Our target was the sigma factor-like helix-turn-helix DNA-binding protein from Paenibacillus.

Target sequence: MHSAINSAGLTDRQTEAIAWVYGVDLTQERAAAIMGVLRQTVAKLADEAVDKIAAVYQRWDYGEVTCEYSETSQQAA

Starting nanobody, numbered sequentially along the chain: QVQLVESGGRLVQTGGSLRLSCAASGDTSGIVIMGWFRQAPGKEREFVAAISWSSGNTYYADSVAGRFTISRDNAKNTVALQMNSLKPEDTAIYYCAAVVWLRDGRLAPYWGQGTQVTVSS

Here is the predicted structure of the unmutated complex.
């Protein structure tokens, strides 16, 4: 279901950072204020999360993701 | 889809207390964070409080820290906001929000319809 994200191994802080920045679409500054950290800490957490997710998607693109295998075609690079 | 329903908003006097509740329904398995934003007339919507679904960490805006407490109801997909020592500047429409992992891997925000809180002098 959430297999790609669960497979990425995100920490709680990484998950929270991307939830604020990409989920709610807040600026990194506003996300940092909520989390009580520096803006560059949010940027680092978000970058780390994206890198971890991208590694799963690379495997997904080459080996077909679990959700895509059921009925949806996958077009890898 | 996720639906959010707020309740508990009403008129209270300065210094009073009020408890808001928000229930999430639908495909709630992907909830990451739930919380509250508020919007006063003529102002932008602002963050109030949130709780992480996995870690239990809580977050508060500086303007409410020490006066408001967010909590997650037991095994339910419900959050509550206990508001103490209310001030006229807390007057606003309070919106429940959730950030949810969708089945296709996207993060999406969901918003409730809002509940009015009015703090009289």
């Amino acid at each position: 279901m959430h297999s790609a994200i669960n497979s990425a191994g995100l920490t709680d802080r990484q998950t929270e950072a991307i939830a604020w920045v990409y989920g709610v679409d807040l600026t990194q500054e506003r996300a940092a204020a909520i989390m009580g950290v520096l803006r560059q800490t949010v940027a680092k957490l978000a970058d780390e999360a994206v890198d971890k997710i991208a590694a799963v998607y690379q495997r997904w693109d080459y080996g077909e993701v679990t959700c895509e295998y059921s009925e949806t075609s996958q077009q890898a690079a | 889809q996720v639906q959010l329903v707020e309740s508990g908003g009403r008129l209270v006097q300065t210094g009073g207390s009020l408890r808001l509740s928000c229930a999430a329904s639908g495909d709630t398995s992907g909830i990451v964070i739930m919380g509250w934003f508020r919007q006063a007339p003529g102002k932008e919507r602002e963050f109030v409080a949130a709780i992480s679904w996995s870690s239990g960490n809580t977050y508060y805006a500086d303007s409410v820290a020490g006066r408001f407490t967010i909590s997650r109801d037991n095994a339910k997909n419900t959050v509550a906001l206990q508001m103490n020592s209310l001030k006229p500047e807390d007057t606003a429409i309070y919106y429940c929000a959730a950030v949810v992992w969708l089945r296709d891997g996207r993060l999406a925000p969901y918003w409730g319809q809002g509940t009015q809180v009015t703090v009289s002098s």

Every structure and binding effect here was computed rather than measured.

## Round 1: positions 30 and 52

We began with two binder substitutions, p.Gly30Tyr in CDR1 and p.Ser52Ala in CDR2. Gly30 only grazed target His2, while Ser52 hydrogen-bonded to target Glu16. The pair was predicted to stabilize the complex, and became the current lead.

Tyr30 lay against target His2 and Ile5, and Ala52 still touched Glu16 without the hydrogen bond. Binder Val32, Val99 and Trp111 also gained contacts. The added packing may have outweighed the lost bond, though neither substitution was tested alone.

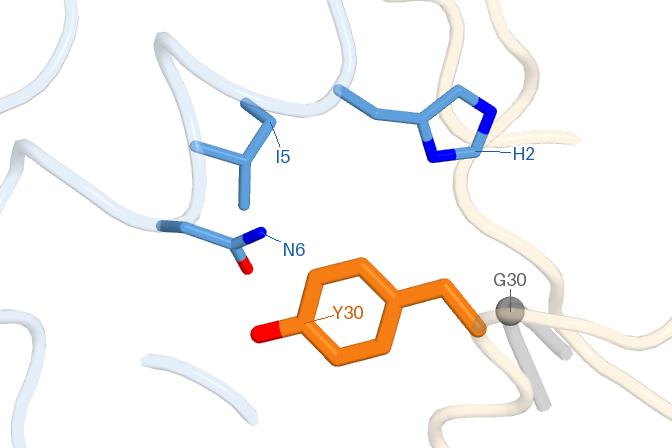
Here is p.Gly30Tyr, with the old residue in gray, the new one in orange, and target His2, Ile5 and Asn6 in blue. These views use one predicted model apiece and draw its polar contacts as dashes; some don't hold up in repeat predictions, and the text doesn't count them.

## Round 2: position 57

Next came p.Asn57Gly, at a CDR2 residue that just brushed target Glu16. The predicted outcome was a loss of affinity, so Asn57 stayed. Glycine made no lasting contact. So small a contact change explained little, but glycine may have loosened the loop.

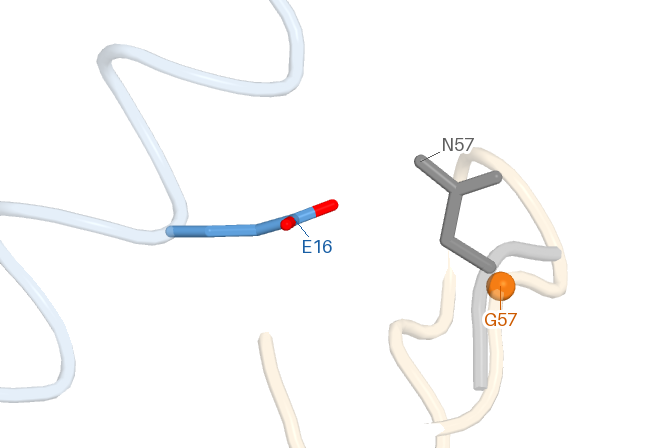
This is p.Asn57Gly beside target Glu16.

## Round 3: positions 32 and 103

Two prolines arrived together, p.Val32Pro in CDR1 and p.Arg103Pro in CDR3. Val32 rested on target Ala19, and Arg103 shared a main-chain hydrogen bond with target Met1. The variant's predicted engagement with the target faded sharply, and it was dropped.

No reliable binding arrangement emerged. Proline restricts the backbone and lacks an amide hydrogen, so either substitution could have distorted its loop.

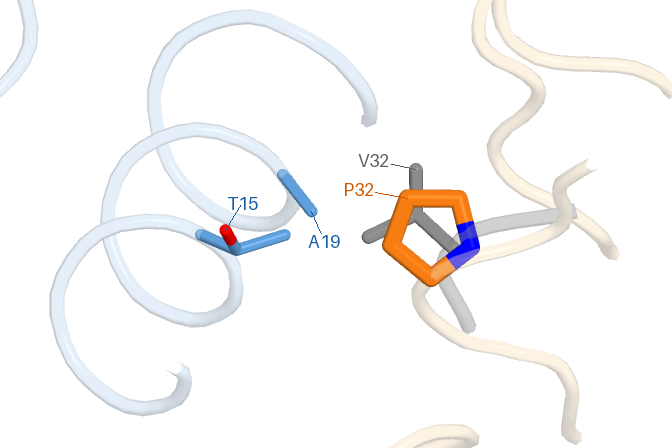
Here p.Val32Pro appears with target Thr15 and Ala19.

## Round 4: position 33

With p.Ile33Ser, we came to a CDR1 side chain nestled against target Glu16, Ala19 and Trp20. Once the binder took on serine, its engagement was predicted to be severely impaired, and the current lead stood. The variant could not be placed with confidence. A small polar residue probably left the greasy surface of Ala19 and Trp20 poorly covered.

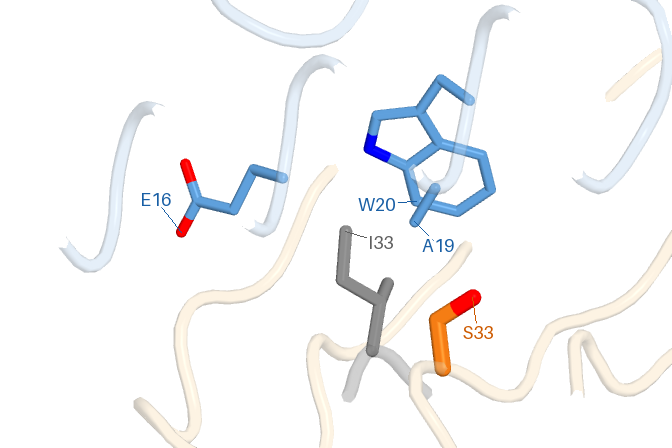
Target Glu16, Ala19 and Trp20 are drawn around p.Ile33Ser.

## Round 5: positions 30 and 59

This round combined the CDR1 reversion p.Tyr30Gly with p.Tyr59Ile in CDR2. Tyr30 touched target His2 and Ile5, while Tyr59 hydrogen-bonded to target Glu16 and leaned on Ile34 and Met35. Benchmarked against the current lead, the variant ranked far lower for predicted binding and was set aside.

Its placement was uncertain. Isoleucine has neither tyrosine's hydroxyl nor its reach, which plausibly mattered at 59, but the reversion may have contributed too.

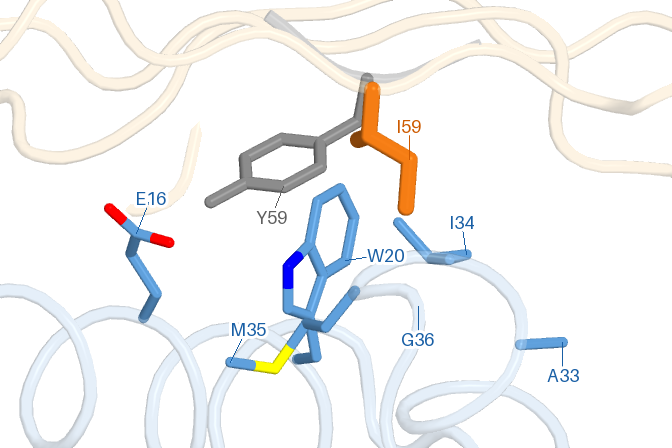
Laid onto the earlier design's pose, p.Tyr59Ile is shown with target Glu16, Trp20, Ile34 and Met35.

## Round 6: position 52

The CDR2 substitution p.Ala52Asp put an acid where alanine touched target Glu16. Carrying it, the modelled complex appeared about as stable as the current lead, which kept Ala52.

Asp52 sat against Glu16 despite their like charges. Binder Ser55 lost its contacts with target Asp12 and Glu16, and binder Val32 left target Ala19. The contacts did not explain why this was tolerated.

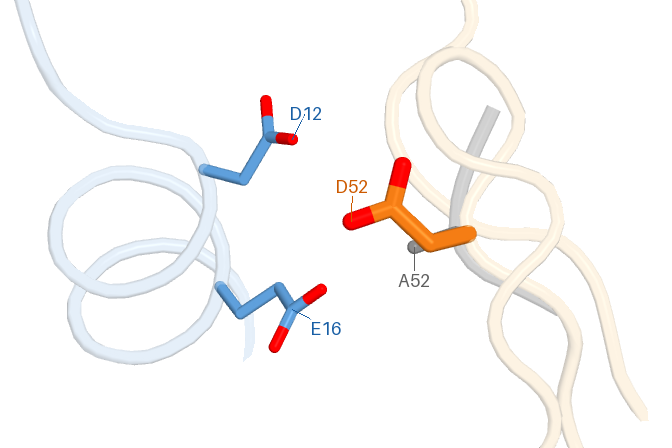
This view shows p.Ala52Asp with target Asp12 and Glu16.

## Round 7: position 103

In CDR3, p.Arg103Leu replaced the arginine whose backbone bonded to that of target Met1. This left the predicted stability of the complex essentially unchanged, and was not carried forward.

Leu103 met target His2, while binder Trp101 and Leu107 picked up target Tyr69. Apparently the arginine's charge was dispensable, or the new packing made up for it.

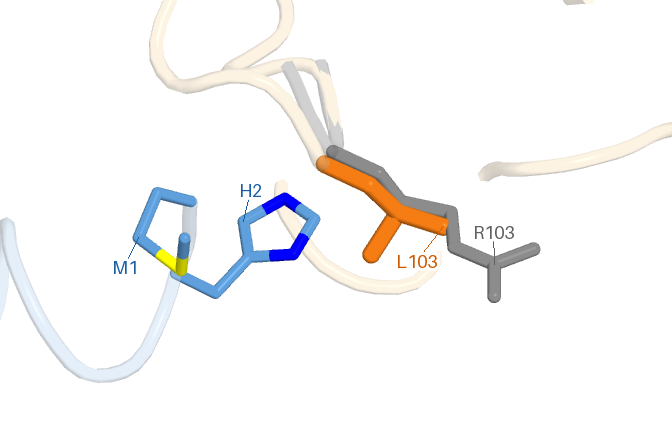
Here is p.Arg103Leu near target Met1 and His2, with the old binder laid onto the new pose.

## Round 8: positions 99 and 102

Still in CDR3, p.Val99Asp came with p.Leu102Tyr. Val99 lay on target Ala19 and Gly23, and Leu102 made a backbone hydrogen bond to target His2. The prediction was a large loss of affinity, so both were discarded.

There was no dependable pose to inspect. Burying a carboxylate against a nonpolar stretch of helix is costly, which made Asp99 a suspect, although the bulkier Tyr102 could not be cleared.

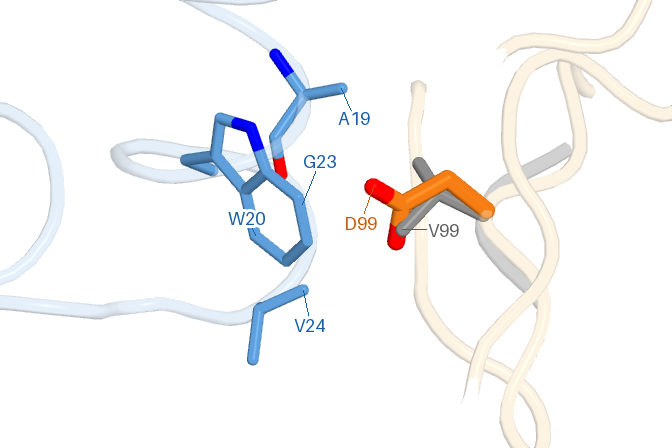
Overlaid on the earlier design's pose, p.Val99Asp appears with target Ala19, Trp20, Gly23 and Val24.

## Round 9: position 102

Then p.Leu102Ile alone changed that CDR3 residue bonded to target His2. The variant's predicted engagement intensified, and it became the current lead.

Ile102 lost the hydrogen bond and scarcely reached His2, but its neighbour Trp101 gained contact with target Leu10. Isoleucine branches closer to the backbone, and may have shaped the loop so that the tryptophan seated better.

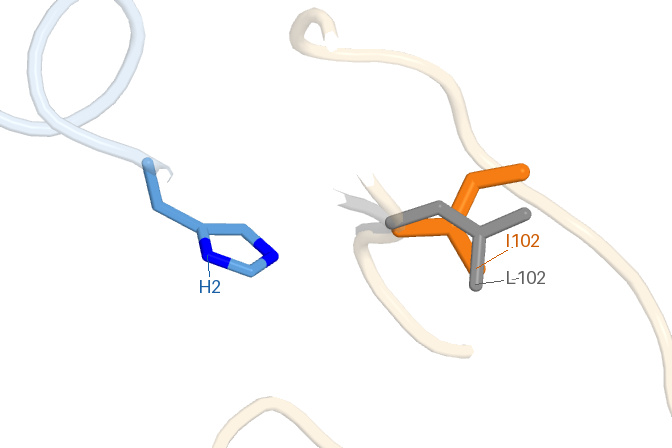
We see p.Leu102Ile alongside target His2.

## Round 10: position 33

Back in CDR1, p.Ile33Leu altered the side chain touching target Glu16, Ala19 and Trp20. With leucine there, the binder's engagement was predicted to be enhanced, and this became the current lead.

Leu33 kept Ala19 and Trp20 but let go of Glu16, and the binder's framework Phe37 reached target Val24. Moving the branch point preserved the hydrophobic character and probably fitted this helix face better.

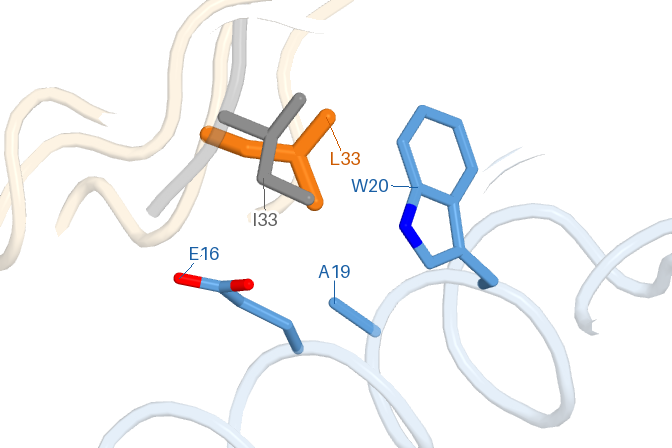
This close-up shows p.Ile33Leu with target Glu16, Ala19 and Trp20.

## Round 11: position 99

The substitution p.Val99Tyr put an aromatic ring where the CDR3 valine met target Ala19 and Gly23. Against the current lead, the variant ranked far lower for computed binding, so valine remained.

Tyr99 hydrogen-bonded to the backbone of Gly23 but left Ala19, and the binder shifted. Its Phe47 came off target Trp20, and its Glu44 lost a salt bridge to target Arg30. The ring was probably too large for this close approach, and new contacts elsewhere apparently did not compensate.

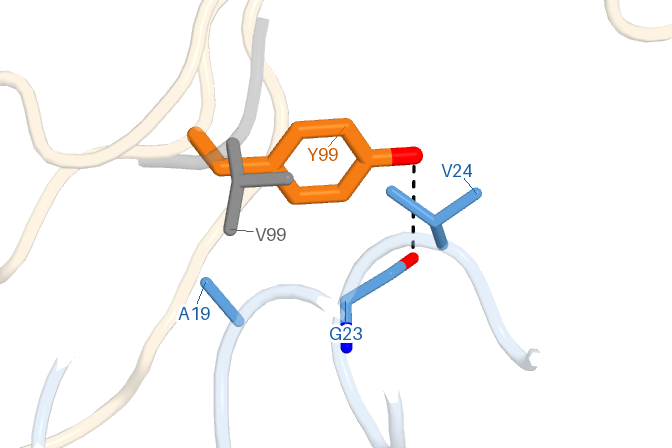
Here p.Val99Tyr is drawn with target Ala19, Gly23 and Val24.

## Round 12: positions 30 and 58

Next, p.Tyr30Ser in CDR1 accompanied p.Thr58Arg in CDR2. By then Tyr30 rested on target Ser3, while Thr58 had no consistent partner. With both changes, the modelled complex looked about as stable as the current lead, and neither was kept.

Ser30 skimmed target Met1 and His2, and Arg58 found no steady contact. Binder Tyr59 gained target Trp20 as binder Trp111 lost target Val24. This suggested that a ring at 30 was not essential in this setting.

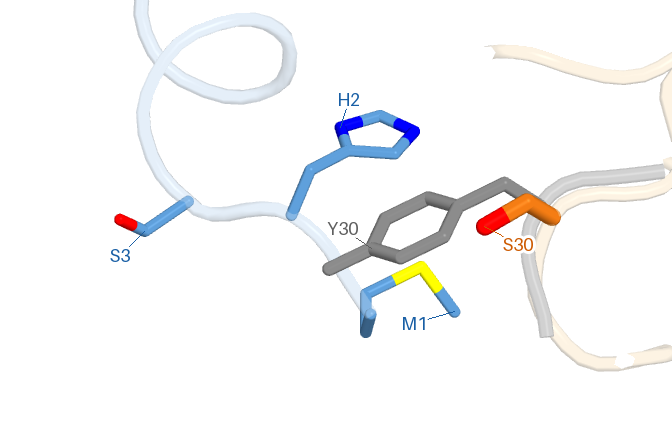
Target Met1, His2 and Ser3 are shown with p.Tyr30Ser.

## Round 13: position 33

With p.Leu33Asp, an acid replaced the CDR1 leucine covering target Ala19 and Trp20. It was predicted to destabilize the complex greatly, and leucine stayed. No trustworthy pose was found. Aspartate branches much as leucine does, but this nonpolar patch presumably offered nothing to repay stripping water from its charge.

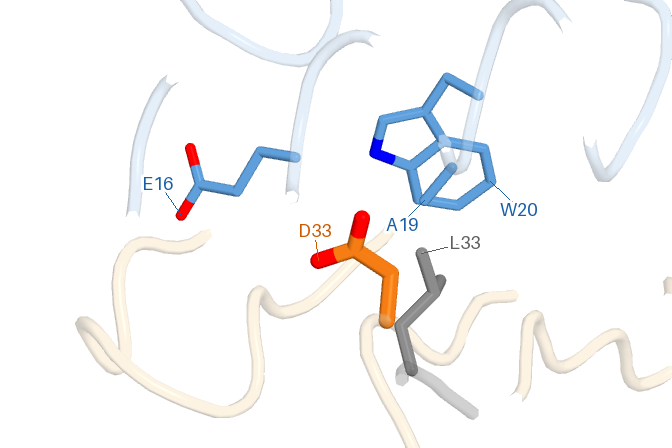
This is p.Leu33Asp among target Glu16, Ala19 and Trp20.

## Round 14: positions 54 and 109

This round paired p.Ser54Gly in CDR2 with p.Pro109Arg in CDR3. Ser54 hydrogen-bonded to target Asp12, and Pro109 sat on target Gly23. The predicted outcome was no real change in affinity, so the current lead was retained.

The binder moved, and Gly54 hardly touched Asp12. Arg109 lay along target Gly23 and Val24, hydrogen-bonding to the latter's backbone. A gain in one loop may have offset a loss in the other.

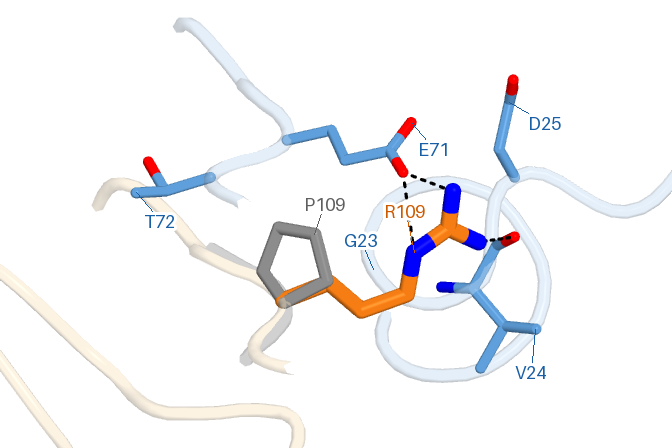
With the old binder laid onto the new pose, p.Pro109Arg appears near target Gly23, Val24 and Asp25.

## Round 15: positions 101 and 109

Two CDR3 substitutions followed, p.Trp101Met and p.Pro109Asn. Trp101 nestled among target Ile5, Leu10, Ile18 and Ile53, and Pro109 touched target Gly23. Predicted engagement fell away steeply, and the variant was dropped.

The binder had no convincing placement. A slender methionine probably could not fill the space of tryptophan's broad ring. Position 109 had accepted arginine in another pairing, which pointed toward 101 without isolating it.

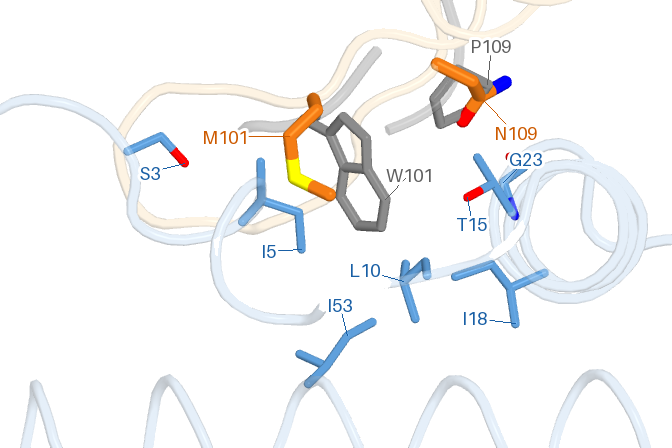
On the earlier design's pose, p.Trp101Met and p.Pro109Asn are shown with target Ile5, Leu10, Ile18, Gly23 and Ile53.

## Round 16: position 105

The CDR3 substitution p.Gly105Pro replaced a glycine in faint contact with target Ile53 and Tyr57. On taking proline, the binder was expected to engage less well, so glycine stayed.

Pro105 did settle against both residues, but binder Trp101 lost Ile53 and binder Trp111 lost target Val24. The rigid ring may have bent the loop or crowded Trp101, buying its own contacts at the expense of others.

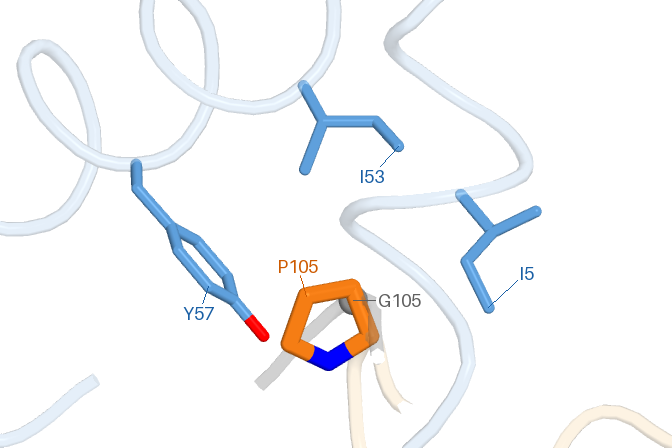
Here is p.Gly105Pro with target Ile5, Ile53 and Tyr57.

## Round 17: positions 55 and 57

In CDR2, p.Ser55Leu came with p.Asn57Ser. Ser55 touched target Asp12 and hydrogen-bonded to target Glu16, which Asn57 only brushed. Compared with the current lead, the variant ranked far lower for predicted binding and was not kept.

Leu55 still met Asp12 but lost the hydrogen bond, while Ser57 remained marginal. Binder Glu44 and Trp111 also parted from target Arg30 and Val24, respectively. Leucine probably suited this acidic patch poorly, though round 6 had lost the same bond harmlessly, and round 2 suggested that replacing Asn57 could itself be costly.

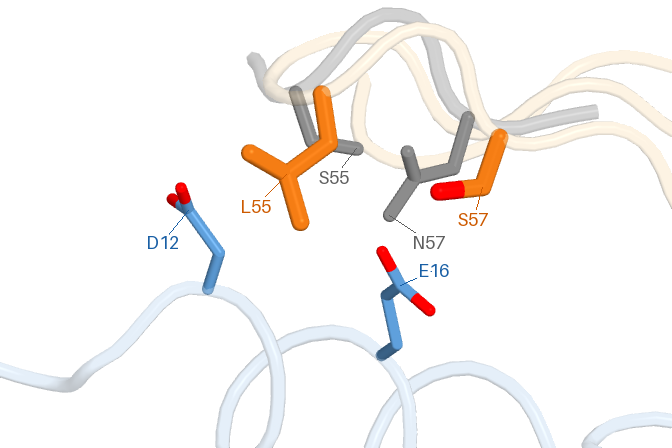
We see p.Ser55Leu and p.Asn57Ser beside target Asp12 and Glu16.

## Round 18: position 33

The substitution p.Leu33Lys brought a positive charge to the CDR1 site resting on target Ala19 and Trp20. Carrying lysine, the modelled complex appeared far less stable than the current lead, which kept leucine.

The variant could not be positioned reliably. Even with target Glu16 nearby, the site seemed to need a hydrocarbon side chain, consistent with the serine and aspartate results.

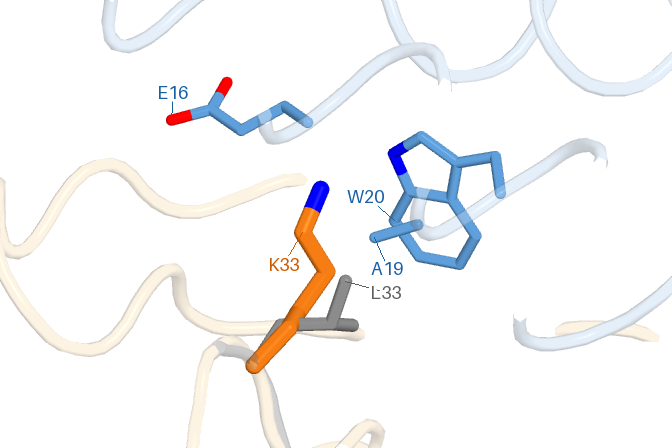
Placed on the earlier design's pose, p.Leu33Lys appears with target Glu16, Ala19 and Trp20.

## What this target wanted

The best design carried p.Gly30Tyr, p.Ile33Leu, p.Ser52Ala and p.Leu102Ile, and ranked far above the start for predicted binding, with a confidently modelled interface.

Final sequence: QVQLVESGGRLVQTGGSLRLSCAASGDTSYIVLMGWFRQAPGKEREFVAAIAWSSGNTYYADSVAGRFTISRDNAKNTVALQMNSLKPEDTAIYYCAAVVWIRDGRLAPYWGQGTQVTVSS

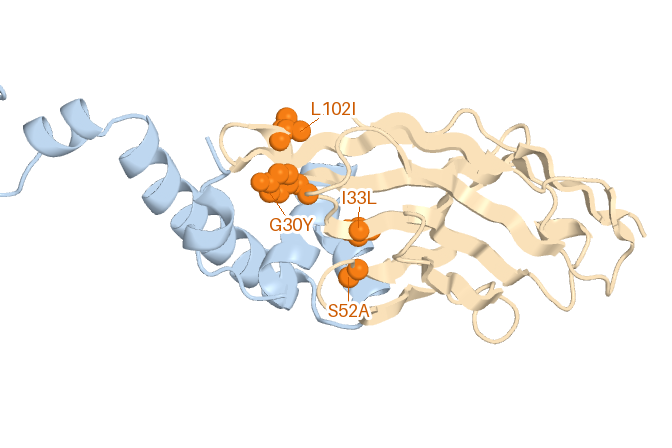
The whole final complex shows the target in pale blue, the binder in pale orange, and the side chains that differ from the start as orange spheres.

So what did the predictions favor? Above all, they favored well-fitted hydrophobic cover for the target's helix face at Ala19, Trp20, Gly23 and Val24. On the binder, that meant an aliphatic residue at 33, preferably leucine, and a compact valine at 99, supported by Phe37, Phe47, Ala50 and Trp111. In CDR3, they favored Trp101 reaching target Ile5, Leu10, Ile18 and Ile53, with isoleucine at binder position 102 and glycine at 105.

Around that core, the favored design kept hydroxyl groups at binder Ser54, Ser55 and Tyr59 for target Asp12 and Glu16, with binder Asn57 close by. Binder Glu44 paired with target Arg30, though it was never varied. Binder positions 30, 52, 54, 58, 103 and 109 each tolerated some change, several only as part of a pair.

The predictions argued against polar or charged residues at 33, a bulky ring at 99, glycine at 57 and proline at 105. Less directly, paired substitutions warned against an acid at 99, leucine at 55, prolines at 32 and 103, and giving up Tyr59 or Trp101.